Student: The target is an SH3 domain-containing protein, or possibly one domain of it: MSTMYEDVDIENPDGVSGDGNDICDGLIGVVVNCLSLNIREKASVDSDVIAEAKALDELKIDMVNSNDDWYAVCTVAGIEGFCMKKFIAVRK

The starting design is a 73-residue minibinder: SLHVAYLMDDDAREFFLRIIESLRNMKNGKEEDGVSHRDEFRRIAIIKLREFLRSRGYSERIVNMAIRAVRQQ

The two are predicted to dock like this:
Amino acid sequence: MSTMYEDVDIENPDGVSGDGNDICDGLIGVVVNCLSLNIREKASVDSDVIAEAKALDELKIDMVNSNDDWYAVCTVAGIEGFCMKKFIAVRK
Amino acid sequence: SLHVAYLMDDDAREFFLRIIESLRNMKNGKEEDGVSHRDEFRRIAIIKLREFLRSRGYSERIVNMAIRAVRQQ
């Protein structure tokens, strides 16, 4: 981590990862506790299933668009959707 | 025994323990958006764990110890 984010002069690191311009870049989640996991179009059990992840797959996590029970994710194939947090372990 | 985890680096240990915890948490059946097939998960996890540990240069002794621990879950 070297310089240069434009250190925001507001001096408040409010728990946004990094400086907010590349959030999806560094955060990876791993599919756990199941063999197969639905990826949905919206963060709701009533939303259409648009993709499927398999046990121990890695997904990119968009924390900005995540909520209390759902991670916003992007698959290796580039499909963007939502997964229940209980089936994702965030990799440090 | 899970003692082999102490022979792993942090990344390998985390991956190994996530597999163990998943097997301990999982029951066969369906749970909302997750499909749980414990025996199939174990089989897939063994394949991925073996490849991961071998790619990181761990000895076959350590690899086999880790695999044995997963099979016993």

Where do they meet?

Tutor: The binder's second and third helices lie against target Asn33, Cys34, Leu35 and Leu56. The loop between them pairs with the backbone of target Leu35, Ser36 and Asn38, and forms salt bridges with target Arg40 and Lys86. Every structure, gain, loss and neutral effect here is computed, not measured.

Student: What does Glu21Asp+Phe41Ala do?

Tutor: Glu21, in helix 2, grazes target Asn33, while Phe41, in helix 3, rests on target Cys34, Ala55 and Leu56. The modelled interaction gets much weaker, so the start remains the current lead. Asp21 has no lasting contact, and Ala41 only brushes target Leu35. Removing the ring probably uncovers a hydrophobic patch, though the two changes are not separated.

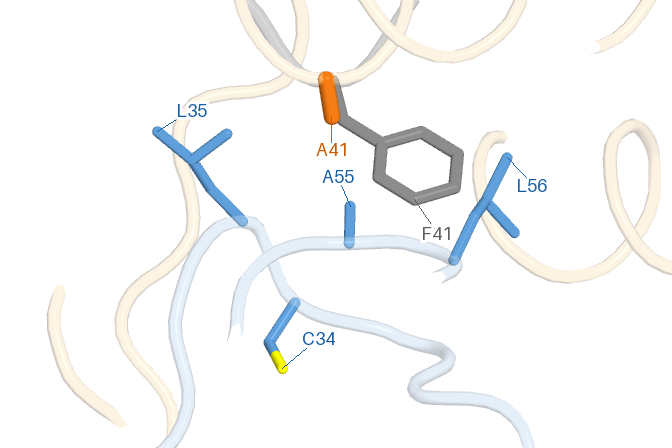
Phe41Ala, with the old side chain gray, the new one orange, and target Cys34, Leu35, Ala55 and Leu56 blue. Each close-up shows one of several predicted models, with close polar atoms joined by dashes; some don't hold up in repeat predictions, and the text doesn't count them.

Student: And Phe41Trp?

Tutor: This puts a larger ring on the same patch. Predicted binding is greatly reduced. Trp41 keeps those contacts, adds target Leu35 and hydrogen-bonds to the target Cys34 backbone. However, binder Phe15 leaves target Leu56, and binder Lys48 loses its bond to target Ala55, suggesting that the bulk displaces neighbours.

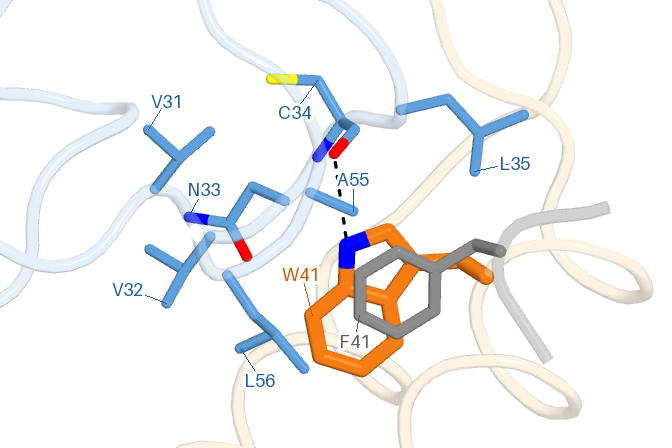
Phe41Trp beside target Cys34, Leu35, Ala55 and Leu56.

Student: What about Ile44Val?

Tutor: Ile44, in helix 3, just reaches target Leu35. The change is predicted to be beneficial, and this variant becomes the current lead. Valine, one carbon smaller, touches that leucine just as lightly, while binder Arg18 gains contact with target Val32. The local contacts do not explain the gain.

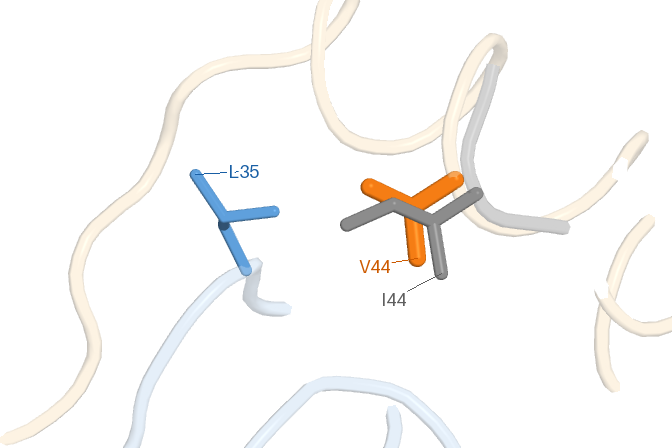
Ile44Val near target Leu35.

Student: How does Gly34Asn fare?

Tutor: This loop glycine skims target Cys34, Ser36, Leu37 and Phe87. Predicted binding falls sharply. Asn34 finds no stable partner, binder Asp33 loses its backbone pairing with target Asn38, and binder Glu31 comes off target Phe87. Asparagine may be too large or polar for the space.

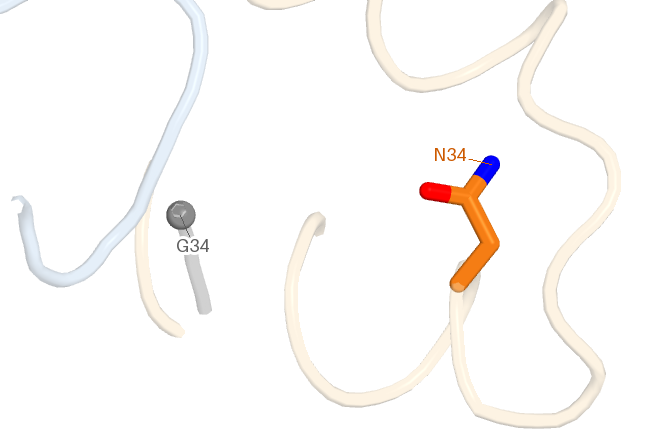
Gly34Asn, with the old binder overlaid on the new pose and no target residue near enough to draw.

Student: What happens with Glu14Tyr+His37Tyr?

Tutor: Glu14, in helix 2, lies against target Lys92, and loop residue His37 against target Leu35. The pair is predicted to be strongly deleterious. Tyr14 meets target Arg91 and bonds to the target Val90 backbone, Tyr37 keeps the leucine contact, and binder Glu31 loses target Phe87. These contacts do not reveal which change is responsible.

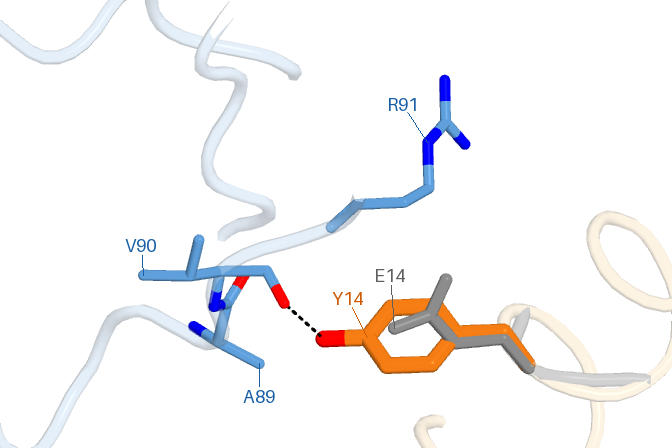
Glu14Tyr by target Ala89, Val90 and Arg91, with the old binder overlaid on the new pose.

Student: And Asn25Ser?

Tutor: Asn25, in helix 2, hydrogen-bonds to target Asn33. The modelled interaction gets weaker. Serine keeps that bond, and binder Ser22 and Ser36 add bonds to the same asparagine, while binder Arg18 leaves target Val32. The cause is unclear, but extra hydrogen bonds evidently guarantee nothing.

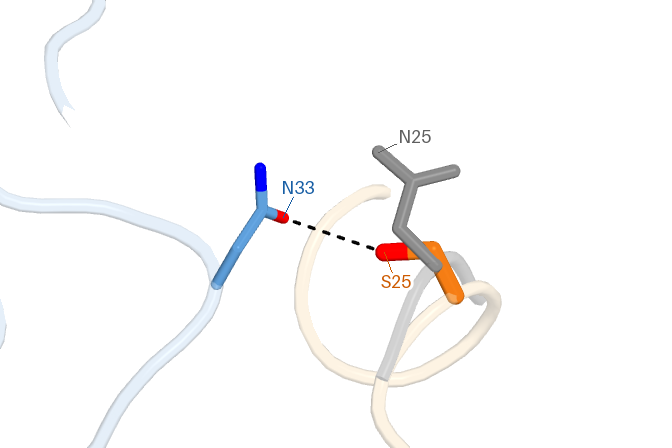
Asn25Ser next to target Asn33.

Student: What does Phe41Trp do with Val44 present?

Tutor: Phe41 still covers target Cys34, Ala55 and Leu56. Again, predicted binding is greatly reduced. Trp41 makes the same contacts as before, while binder Phe15, Asn25 and Met26 lose interactions with target Leu56, Asn33 and Cys34, respectively. The smaller neighbour apparently does not make enough room.

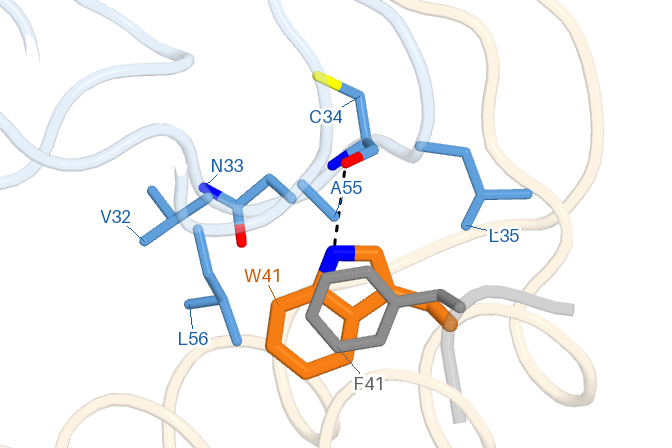
Phe41Trp among target Val32, Asn33, Cys34, Leu35, Ala55 and Leu56.

Student: How about Met26Ala+Phe41Val?

Tutor: Loop residue Met26 leans on target Asn33 and Cys34, adjoining the patch under Phe41. The modelled interaction becomes far weaker. No reliable pose emerges, so new contacts cannot be assigned. Shortening both side chains plausibly removes too much hydrophobic surface.

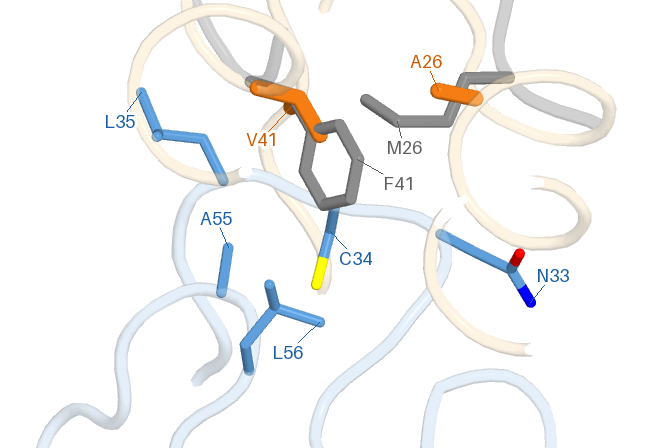
Met26Ala+Phe41Val with target Asn33, Cys34, Leu35, Ala55 and Leu56.

Student: And Asp33Thr+Gly34Glu?

Tutor: Beside the lightly touching Gly34, Asp33 bonds to target Asn38, contacts target Met84 and forms a salt bridge with target Arg40. This variant is predicted to be highly deleterious. Neither new residue holds a contact, and binder Val35 loses its backbone pairing with target Leu35. Both the missing bridge and crowding at position 34 could contribute.

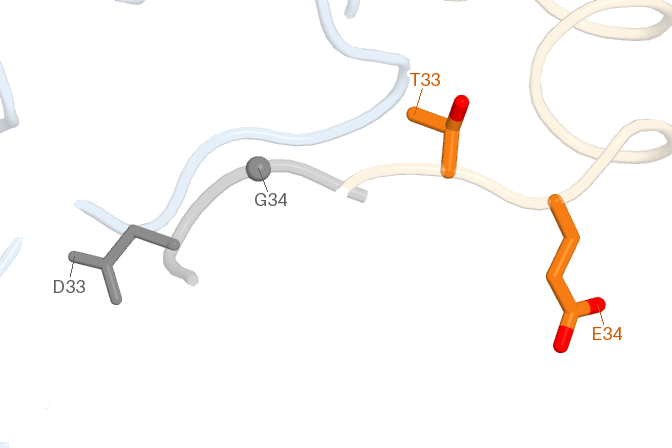
Asp33Thr+Gly34Glu, with the old binder overlaid on the new pose and no target residue within drawing range.

Student: What comes of Arg18Val+Gly34Ala?

Tutor: Arg18, in helix 2, touches target Val32 and Ala89 and bonds to the target Val90 backbone; Gly34 only skims the surface. Predicted binding is improved, and both changes enter the current lead. Val18 retains only glancing contacts, whereas Ala34 settles against target Cys34 and Phe87. Binder Asp33 loses a hydrogen bond to target Asn38, and binder Phe41 loses target Cys34. Alanine's methyl may fill a small hollow, but no variant isolates its contribution.

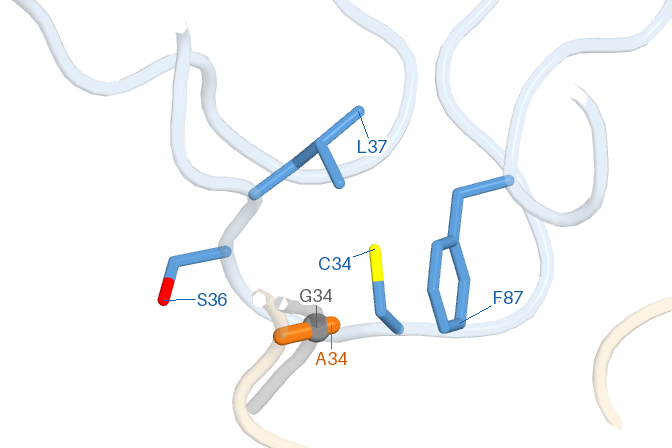
Gly34Ala amid target Cys34, Ser36, Leu37 and Phe87.

Student: What about Val35Asn?

Tutor: In the loop, Val35 pairs with the backbone of target Leu35 and Ser36. The change is predicted to be neutral and is not kept. Asn35 preserves the pairing and rests against the leucine. Main-chain bonds probably matter more here than the difference between these side chains.

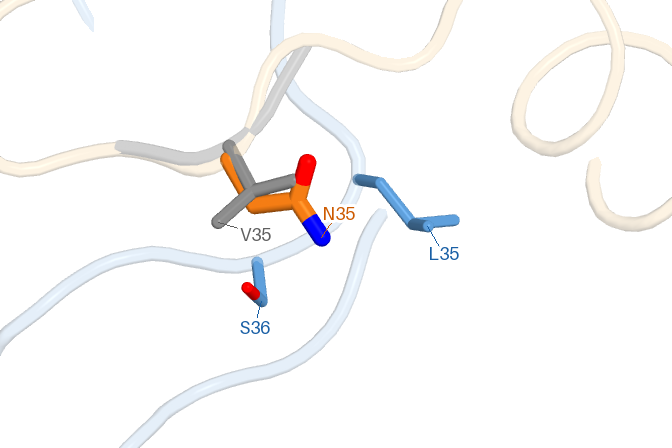
Val35Asn alongside target Leu35 and Ser36.

Student: And Val35Lys+Gln73Val?

Tutor: Val35 makes that same pairing, while Gln73, at the binder's end, has no regular target partner. Predicted binding is reduced. The pose moves, neither new residue stays in contact, and binder Glu31 loses its salt bridge to target Lys86. Lysine may suit this loop poorly, given the positive target residues it approaches, though Gln73Val cannot be excluded.

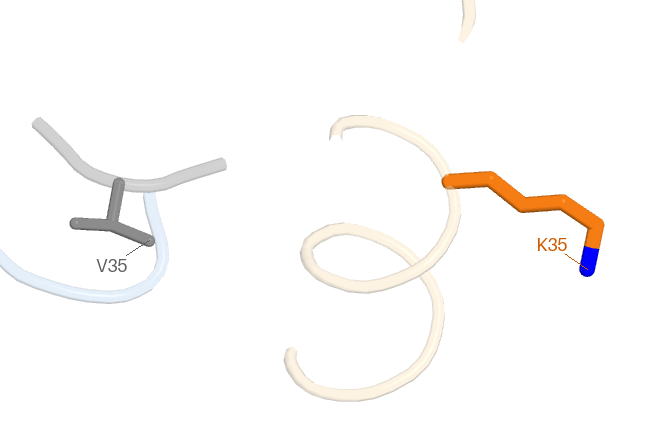
Val35Lys, with the old binder overlaid on the new pose and no target residue close enough to show.

Student: How does Ser36Ile do?

Tutor: The binder's Ser36, also in the loop, brushes target Asn33 and Cys34. The modelled interaction gets stronger, making this the current lead. Ile36 sits against target Cys34, although binder Glu32 loses target Met84. A larger nonpolar side chain likely covers the cysteine better than serine can.

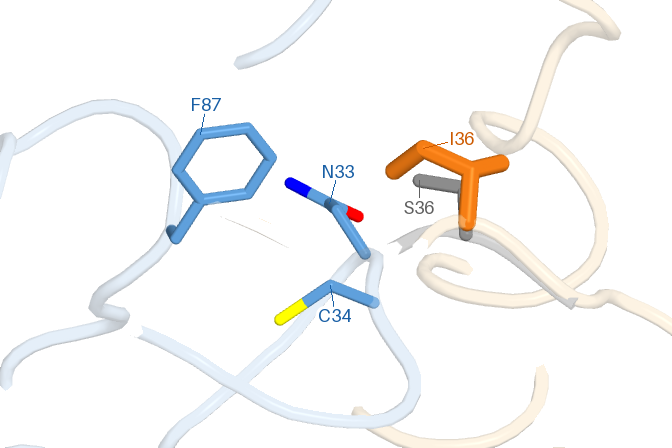
Ser36Ile near target Asn33, Cys34 and Phe87, with the old binder overlaid on the new pose.

Student: What does Glu32Tyr do?

Tutor: Loop residue Glu32 lightly touches target Asn38, Arg40 and Val45. The change is predicted to be deleterious. Tyr32 lies against target Val45 and Met84, but that packing may not repay the loss of negative charge near the arginine.

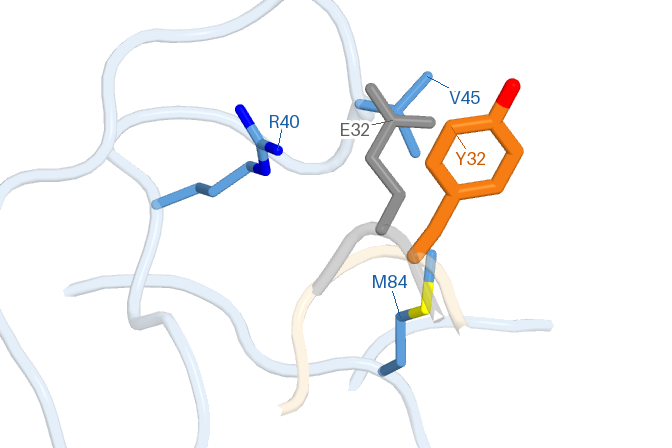
Glu32Tyr with target Arg40, Val45 and Met84.

Student: And Glu21Phe+Phe41Arg?

Tutor: Glu21 grazes target Asn33, and Phe41 now covers target Ala55 and Leu56. Predicted binding drops steeply, and the binder cannot be placed with confidence. Burying a charge on that nonpolar patch is a plausible cause, though Glu21Phe may contribute.

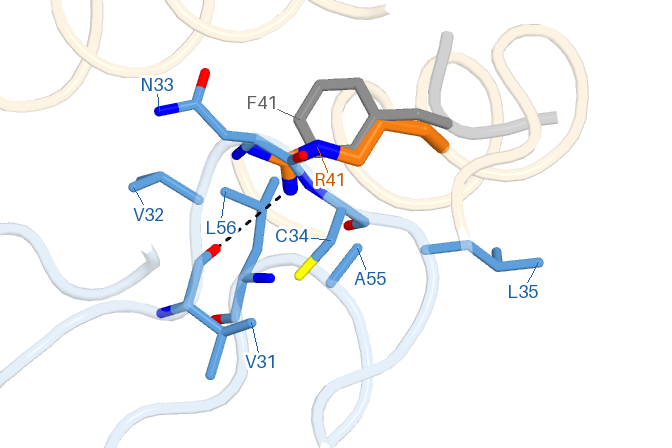
Phe41Arg with target Cys34, Leu35, Ala55 and Leu56.

Student: What about Asp33Ile+Phe41His?

Tutor: Asp33 engages target Asn38, Arg40 and Met84, with Phe41 on its usual patch. The modelled interaction is much weaker, and the pose is again uncertain. Isoleucine cannot form a salt bridge and histidine is more polar than phenylalanine, so both sites may suffer.

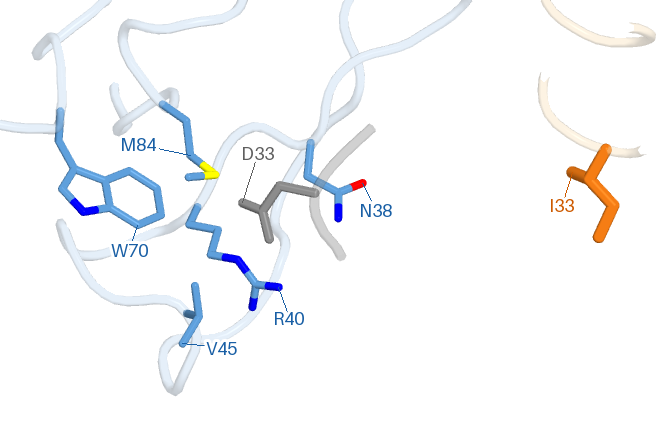
Asp33Ile, overlaid on the earlier design's pose, with target Asn38, Arg40, Val45, Trp70 and Met84.

Student: And Asp33Ala+Val35Ile?

Tutor: Asp33 has the contacts just described, while Val35 pairs with the target backbone and touches target Leu35. Together the changes are predicted to be strongly deleterious. Both positions keep their backbone bonds, Ala33 meets target Met84 and Phe87, and Ile35 meets target Ser36. The salt bridge to target Arg40 is gone, suggesting that the charge matters, although the isoleucine may share responsibility.

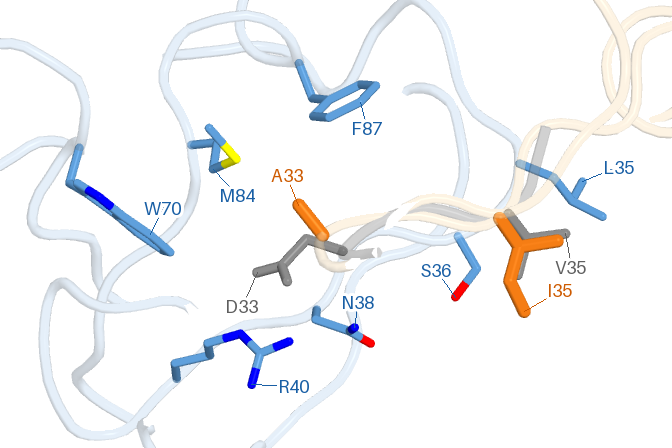
Asp33Ala+Val35Ile with target Leu35, Ser36, Asn38, Arg40, Met84 and Phe87.

Student: Which design ranks highest overall?

Tutor: The one carrying Arg18Val+Gly34Ala+Ser36Ile+Ile44Val. Its predicted binding is greatly improved over the start, and its interface is modelled with confidence: SLHVAYLMDDDAREFFLVIIESLRNMKNGKEEDAVIHRDEFRRVAIIKLREFLRSRGYSERIVNMAIRAVRQQ

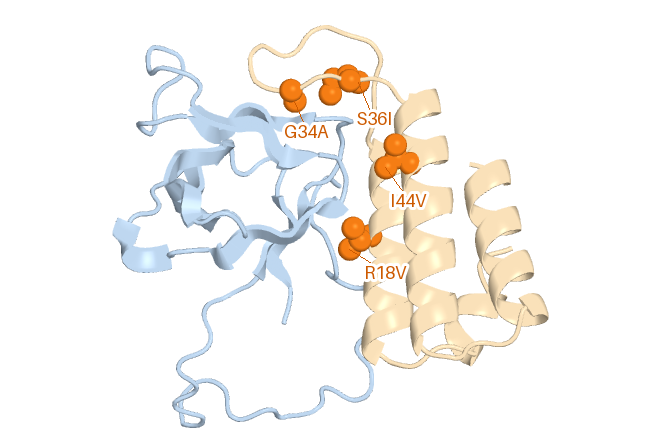
The final complex, with the target pale blue, the binder pale orange and side chains that differ from the start as orange spheres.

Student: So what does this target want from a binder?

Tutor: The predictions favor phenylalanine at binder position 41, covering target Ala55 and Leu56, with binder Phe15 and Ile19 sharing that leucine. They also favor a loop that pairs with the target backbone through positions 33 and 35, with acidic Glu31 and Asp33 facing target Lys86 and Arg40. The best design sets small Ala34 and nonpolar Ile36 against target Cys34, and keeps Lys48 bridged to target Asp57. Valine is preferred to isoleucine at binder position 44, asparagine to serine at 25, and glutamate to tyrosine at 32.

The clearest things to avoid are tryptophan at 41 and asparagine at 34. Variants with small or polar residues at 41, without Asp33, or with Glu34 or Lys35 also fare poorly, as does Glu14Tyr+His37Tyr, though that evidence comes from paired changes. Judge any new contact together with what it costs the rest of the interface.